# A minibinder against an aminomethyltransferase folate-binding domain

The binder covers a short helical stretch of its target and the loops beside it, a surface where hydrophobic side chains lie among an arginine and several lysines. The target is an aminomethyltransferase folate-binding domain-containing protein from unclassified Gammaproteobacteria. All structures here are computed, and each outcome rests on a prediction of the interface rather than on measured affinity.

Target sequence: MNIQELNYDAKDENSLCISVSGIDAAKFLQGQFSNDIDILTEKSYQNSSFSTNQGKVIAIFKIIKEKDSFVIVINKEISDYFIEKLSMYVLMSKVNIEVMRDIHVYGVIGEVANAFIKKNNLNLYSVMKNNDVCILNNSKDETKGLTVLSKLTGTTLQKTSHFNANHFLDIKKGMIRITMESKEKYIPQVLNLEDLNGISYKKGCYTGQEIVARTHYLGKIKKKLVLFSCSSINLKIEDKIFDEDKQVVGEILTSAFENDDSYLYFAVIKLDSVDRHLVSNNHRLNLITF

Starting binder, 88 residues: SSDRYDRTGPDAPINKLREIAEDARGEDNDDLEEIARHEKMIDDWEAFYKAKGPENATPEEMAAFFKGQGLDDEAVAYLVAELDRARQ

Modelled complex:
């Protein structure tokens, strides 16, 4: 593996790595997460989620298997709450949950990422590792990119910009970052977890599974996660979204992400409203496909 | 708020089905067609279960019933497993 071919973009200051270790770690996580830990290998990662008993998402994250542990890549803003809530289920299990303060998160996009993927024949969800670096293929369709977990400091890494490429890659996959304001509002299916391959319907029991399974097998969602571009930086989480008839059809779920002189926002809106003329705080919202 | 269901005894399977249908419907659902479909499924199941006898319905007979309701193979397998477990 030749990591010197990579030009890392800016550190993702809002991503955090959490280690889950101990002899009971796999069994414990299998009882809590929406995806199937038992099929995870050291050569792949999963998208997954942790929810309340009512299936309301607390956090969405990536999970990687190590030799003796699991590594969770998660939004820093929800990490303390996530650890608190997850720890409530440890009980008598031999499990240790701790923040990995020596691991930094970066992104690589564009032709450098594409060349690395081709040279190393990386499939979607592939993981490559050495002693210092863990590389995830975080590509979606034509948006080629890598998430890089590194013990190496910025002084030993090449940097090409201040752009938060890792966060951009998550956005392009339709992977929302949950915060204290957006937690415990929606079930995983509304938040795009199916398209992220973040839900197993074939595994045994886990926290919140009853609602998630019953919606899948017998129900349907009426709302979904969407991505908007907007000219305003000033939209706030929970700002209402209106259609042309001034009816509330959804809400903004994230703060602004700046991209090419516009701002990207995740929102949840009614399915039958996706193609309408939509506004929030008198600003036009333009649908972006993810 | 008064929709508590007895999880024990001979009505446990029909009460499990009611619980499942309510959860699948979701909060604040005003889709009248979906509500009617779920209510019909519950009514038809109760009639089937009453006529067959709770102890006499096999997993295979339950599966045939739900297939007759138009459910796909995965939904049928899920429901049969849940209802069979509820009567144990």

In the starting model, target R214 is surrounded by binder I20, D23, A24 and Y78, and forms salt bridges with binder E19, D23 and E82. The binder's fourth helix rests on target Y217 and L218, while binder D31 and E34 pair with target K222. Each mutant is compared with the running best, initially this design.

## Around the target helix

In this binder, K to E at position 16 together with R to A at position 37 is predicted to reduce binding. Binder K16, in the first helix, lies near the like charge of target R214, and binder R37, in the second, only grazes target L218. A glutamate might seem a good neighbour for R214, but the mutant cannot be placed confidently on the target, and the two effects cannot be separated. The starting design is retained.

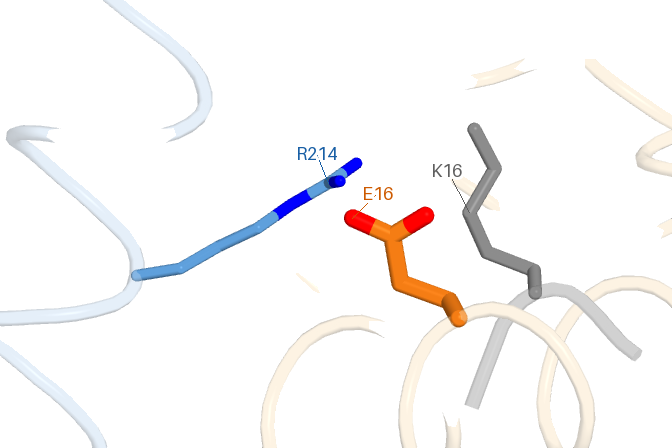
K to E at position 16 beside target R214, overlaid on the earlier pose, with the old side chain gray, the new one orange and target residues blue. These views use one predicted model apiece and draw its polar contacts as dashes; the text follows the consensus of the predictions, so the two can differ.

The mutant with L to R at position 71 is predicted to be strongly affinity-lowering. Binder L71 sits in a loop and leans against target L218; with arginine, no reliable pose emerges. A charged group may be poorly accommodated beside this hydrophobic residue, or may disturb the binder's own packing. Leucine stays.

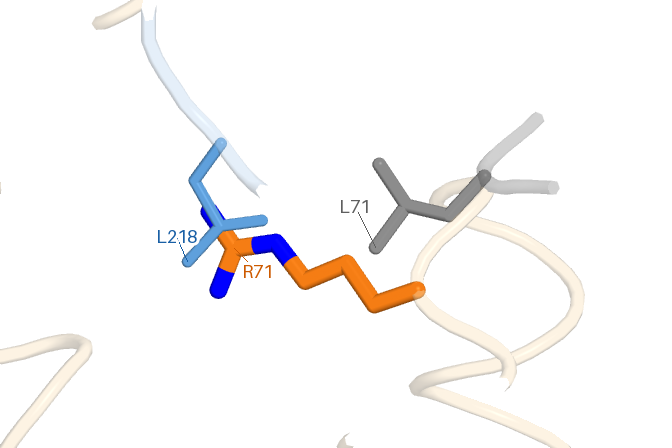
L to R at position 71 near target L218, overlaid on the earlier pose.

Next to the running best, the mutant with K to L at position 16 and I to M at position 20 is expected to bind better. Leucine removes a positive charge near target R214 and touches it only lightly. Where isoleucine lies against R214 alone, the longer, flexible methionine also reaches target L218. Binder E34 gains packing against target K220, although binder L71 leaves L218 and binder E27 loses its bridge to target K56. Less repulsion and broader packing are both plausible causes, and neither is isolated. Both mutations are carried forward.

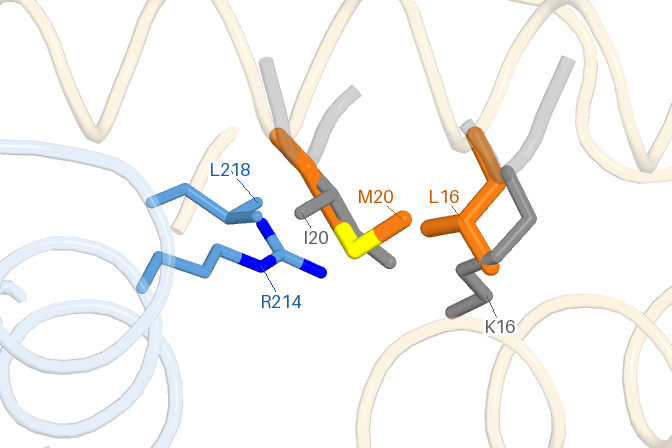
K to L at position 16 and I to M at position 20, with target R214 and L218.

## The basic loop and the arginine

The binder is altered by N to Q at position 29, and its predicted grip is loosened. Binder N29, in the loop after the first helix, brushes target K222, whereas glutamine makes no lasting contact. Further away, binder E19 loses its bridge to target R214 and binder D23 its packing on target I211, though other contacts form. The longer side chain may change how the loop sets the first helix against the target. The mutation is discarded.

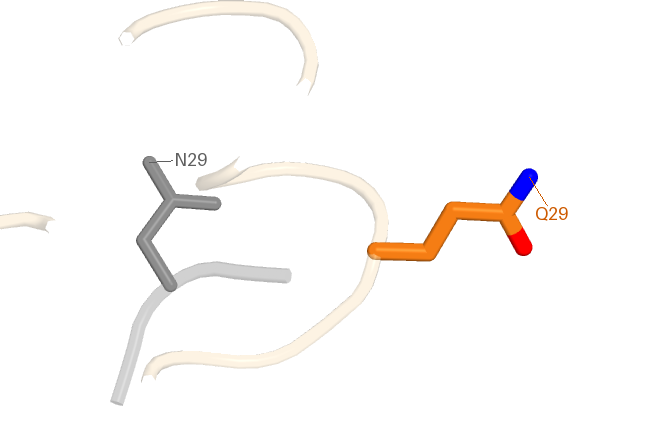
N to Q at position 29, with the old binder overlaid on the new pose.

Following E to D at position 19 and D to E at position 23, the target is predicted to be bound far worse than by the running best. Both first-helix residues originally form salt bridges with target R214. The shorter D19 scarcely reaches it, while E23 keeps its bridge but no longer packs against R214 or target I211. Binder A24 and H38 also lose their contacts with target L218. Since charge is unchanged, side-chain length appears to matter, though either mutation could be responsible. Neither is kept.

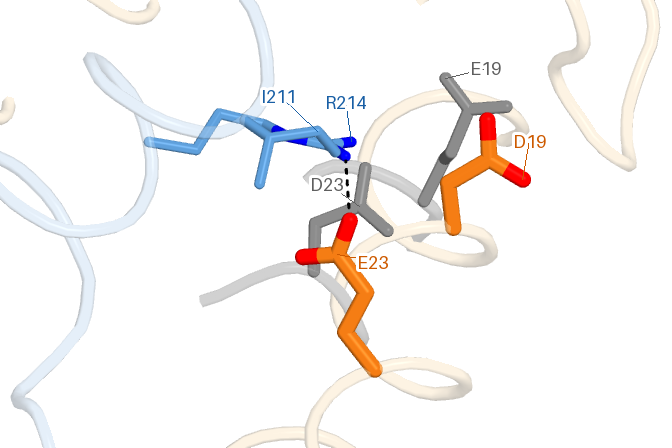
E to D at position 19 and D to E at position 23, with target I211 and R214.

In this binder, M to D at position 20 sharply reduces predicted binding. Methionine spans target R214 and L218, and with aspartate the model finds no dependable pose. Despite the nearby arginine, this position probably calls for nonpolar packing, and burying a carboxylate against leucine would be costly. Methionine stays.

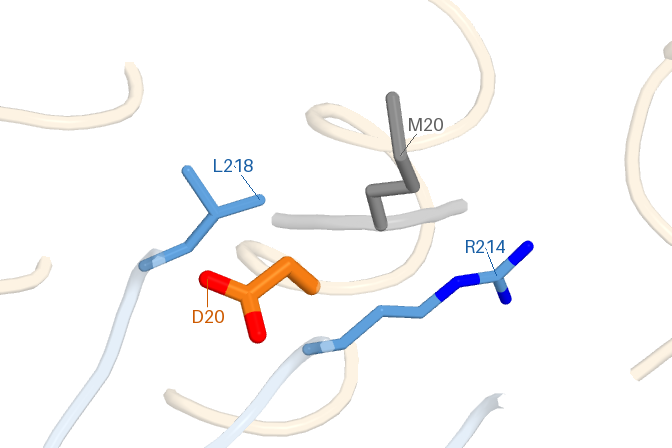
M to D at position 20 with target R214 and L218, overlaid on the earlier pose.

The mutant with M to F at position 20 is computed to be roughly affinity-preserving. Phenylalanine lies against target R214 but lacks methionine's contact with L218. Binder R7 gains a bridge to target E210, while binder E74 loses one to target K202. A large nonpolar ring seems an adequate substitute, but without a gain the running best keeps methionine.

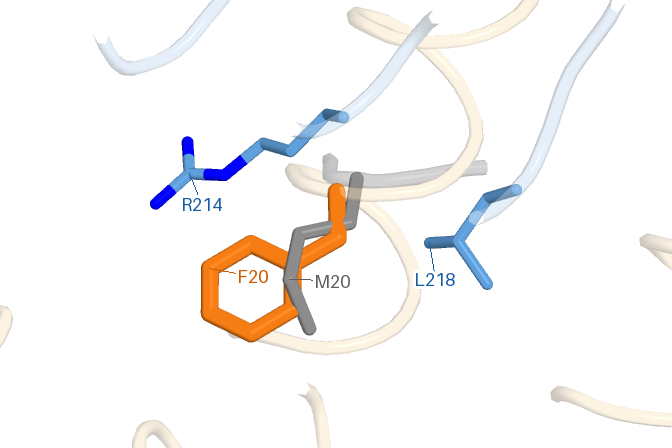
M to F at position 20, with target R214 and L218.

Next to the running best, the mutant with E to D at position 34 is predicted to bind about equally well. This second-helix residue keeps its salt bridge with target K222 but gives up packing against K220, and binder D30 gains a bridge to target K270. Either acid appears able to serve the flexible lysine. Glutamate is retained.

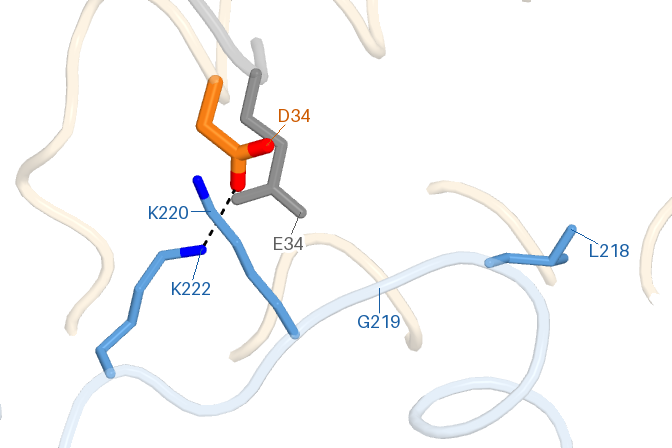
E to D at position 34, with target L218, G219, K220 and K222.

The binder is altered by D to Y at position 31, and its modelled hold weakens. In the running best, this loop aspartate pairs with target K220; tyrosine instead rests against K222. Binder E19 also loses its bridge to target R214, and bridges gained by binder R7 and E27 apparently do not compensate. The lysine-rich target loop seems better matched by an acid than by a ring, and D31 stays.

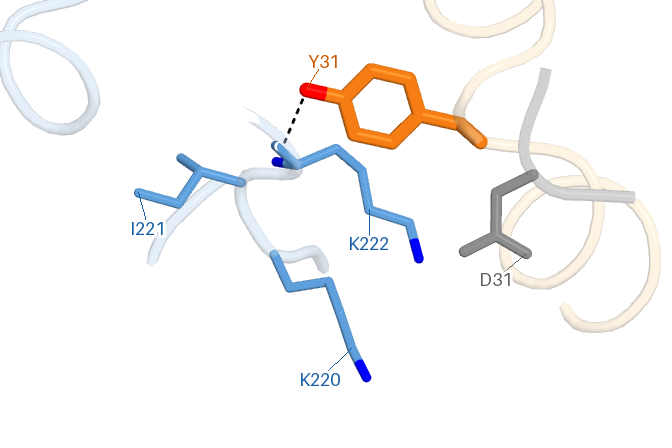
D to Y at position 31, with target K220, I221 and K222.

## The neighbourhood of L218

Following R to A at position 37, this time alone, the target is expected to be bound better than by the running best. The arginine only skims target L218, and alanine has no persistent contact. Binder E74 loses its bridge to target K202 and binder Y78 its packing on R214, so the contacts do not explain the gain. Removing a positive charge near a basic surface may help. The result casts suspicion on E16 in the earlier pair, although the background has since changed. A37 joins the running best.

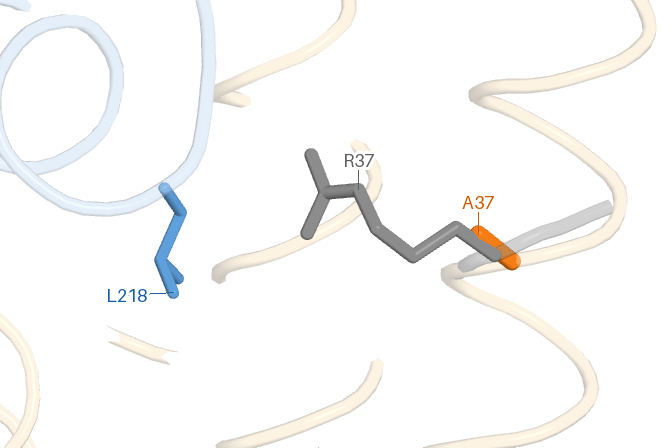
R to A at position 37, with target L218.

In this binder, H to Q at position 38 leaves predicted binding about the same. Histidine, in the second helix, hydrogen-bonds to the backbone of target L218, which glutamine merely grazes. Binder D31 also loses its bridge to target K220. The hydrogen bond thus seems dispensable, but the mutation offers no advantage and is not adopted.

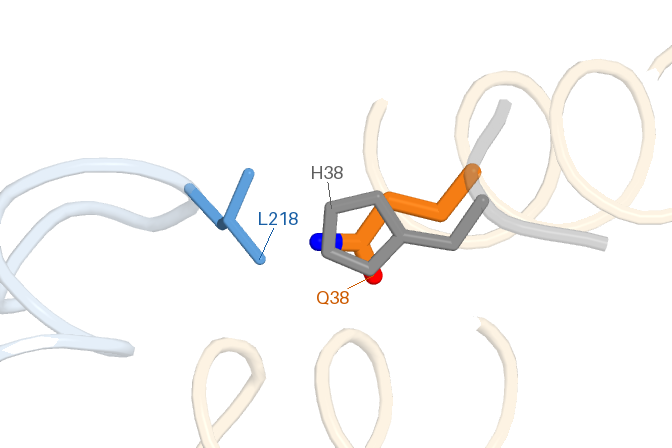
H to Q at position 38, with target L218.

The mutant with M to Y at position 20 is predicted to be affinity-lowering. Like phenylalanine, tyrosine packs against target R214 and misses L218, so that lost contact alone is an unlikely explanation. Its hydroxyl may be unwelcome at a site that also disfavors aspartate, although the two rings are tested in slightly different backgrounds. Methionine is kept.

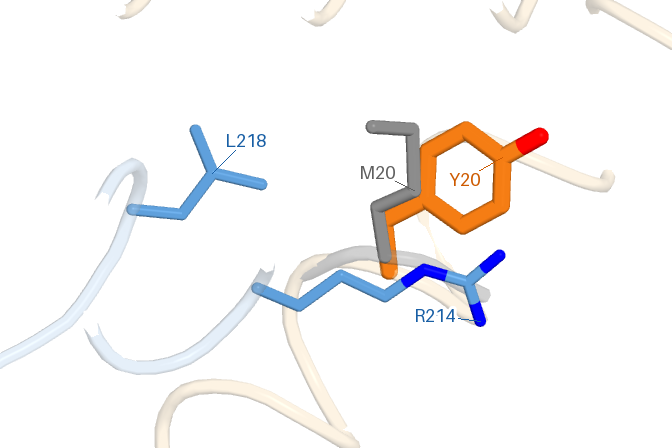
M to Y at position 20, with target R214 and L218.

## The periphery and the first helix

Next to the running best, the mutant with R to H at position 7 is expected to bind worse. Binder R7, in a loop, lies near the like charge of target R214; histidine makes no stable contact, and binder E27 regains its bridge to target K56. These changes look favorable and do not account for the loss. R7 pairs with target E210 in several other mutants, so its reach and charge may have some value. It is retained.

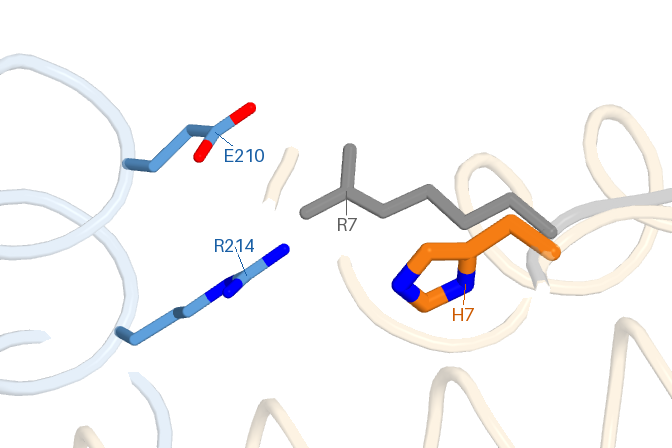
R to H at position 7, with target E210 and R214.

The binder is altered by W to F at position 45, and its predicted grip is tightened. Neither side chain, in the second helix, contacts the target consistently. The smaller ring may fit better within the binder, but the interface contacts offer no explanation. F45 is carried forward.

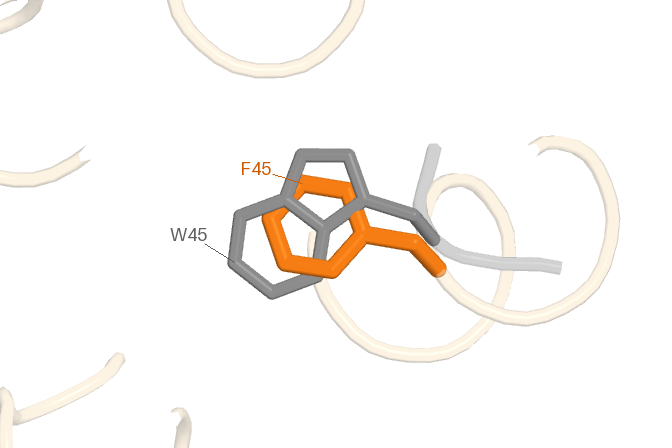
W to F at position 45 of the binder.

Following E to L at position 19, the target is predicted to be bound worse than by the running best. Glutamate forms a salt bridge with target R214, whereas leucine makes no sustained contact, and binder D31 loses its bridge to target K222. Together with the earlier mutant containing D19, this suggests a need for both negative charge and reach. Glutamate stays.

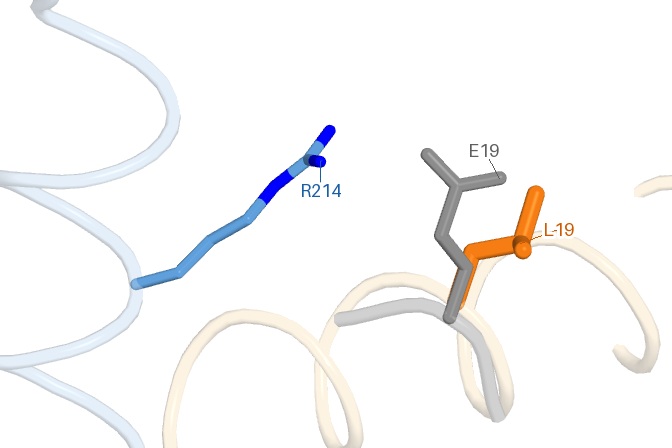
E to L at position 19, with target R214.

## The interface as a whole

The overall best design carries K to L at position 16, I to M at position 20, R to A at position 37 and W to F at position 45. It has a confidently modelled interface and is predicted to bind far better than the starting design.

Final sequence: SSDRYDRTGPDAPINLLREMAEDARGEDNDDLEEIAAHEKMIDDFEAFYKAKGPENATPEEMAAFFKGQGLDDEAVAYLVAELDRARQ

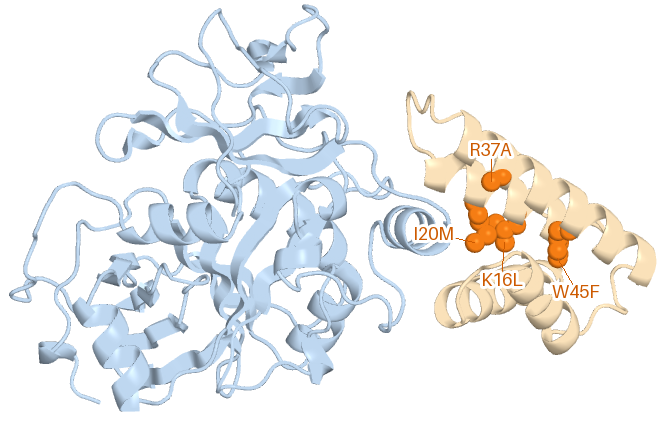
The final complex, with the target pale blue, the binder pale orange and side chains that differ from the start as orange spheres.

The predictions favor a binder that meets target R214 with both charge and packing: glutamate at position 19, aspartate at 23, and a sizeable nonpolar residue, methionine or phenylalanine, at 20. Binder A24, A75, Y78 and L79 complete the cover over target A213, R214, Y217 and L218, though none is varied here. Facing target K220 and K222, the predictions favor aspartate at 31 and either acid at 34, while the backbone hydrogen bond from binder H38 appears optional. At the margins they favor R7, N29, A37 and F45, with L16 supported only alongside M20. They disfavor aspartate or tyrosine at 20, leucine at 19, tyrosine at 31, arginine at 71, and swapping the acids at 19 and 23.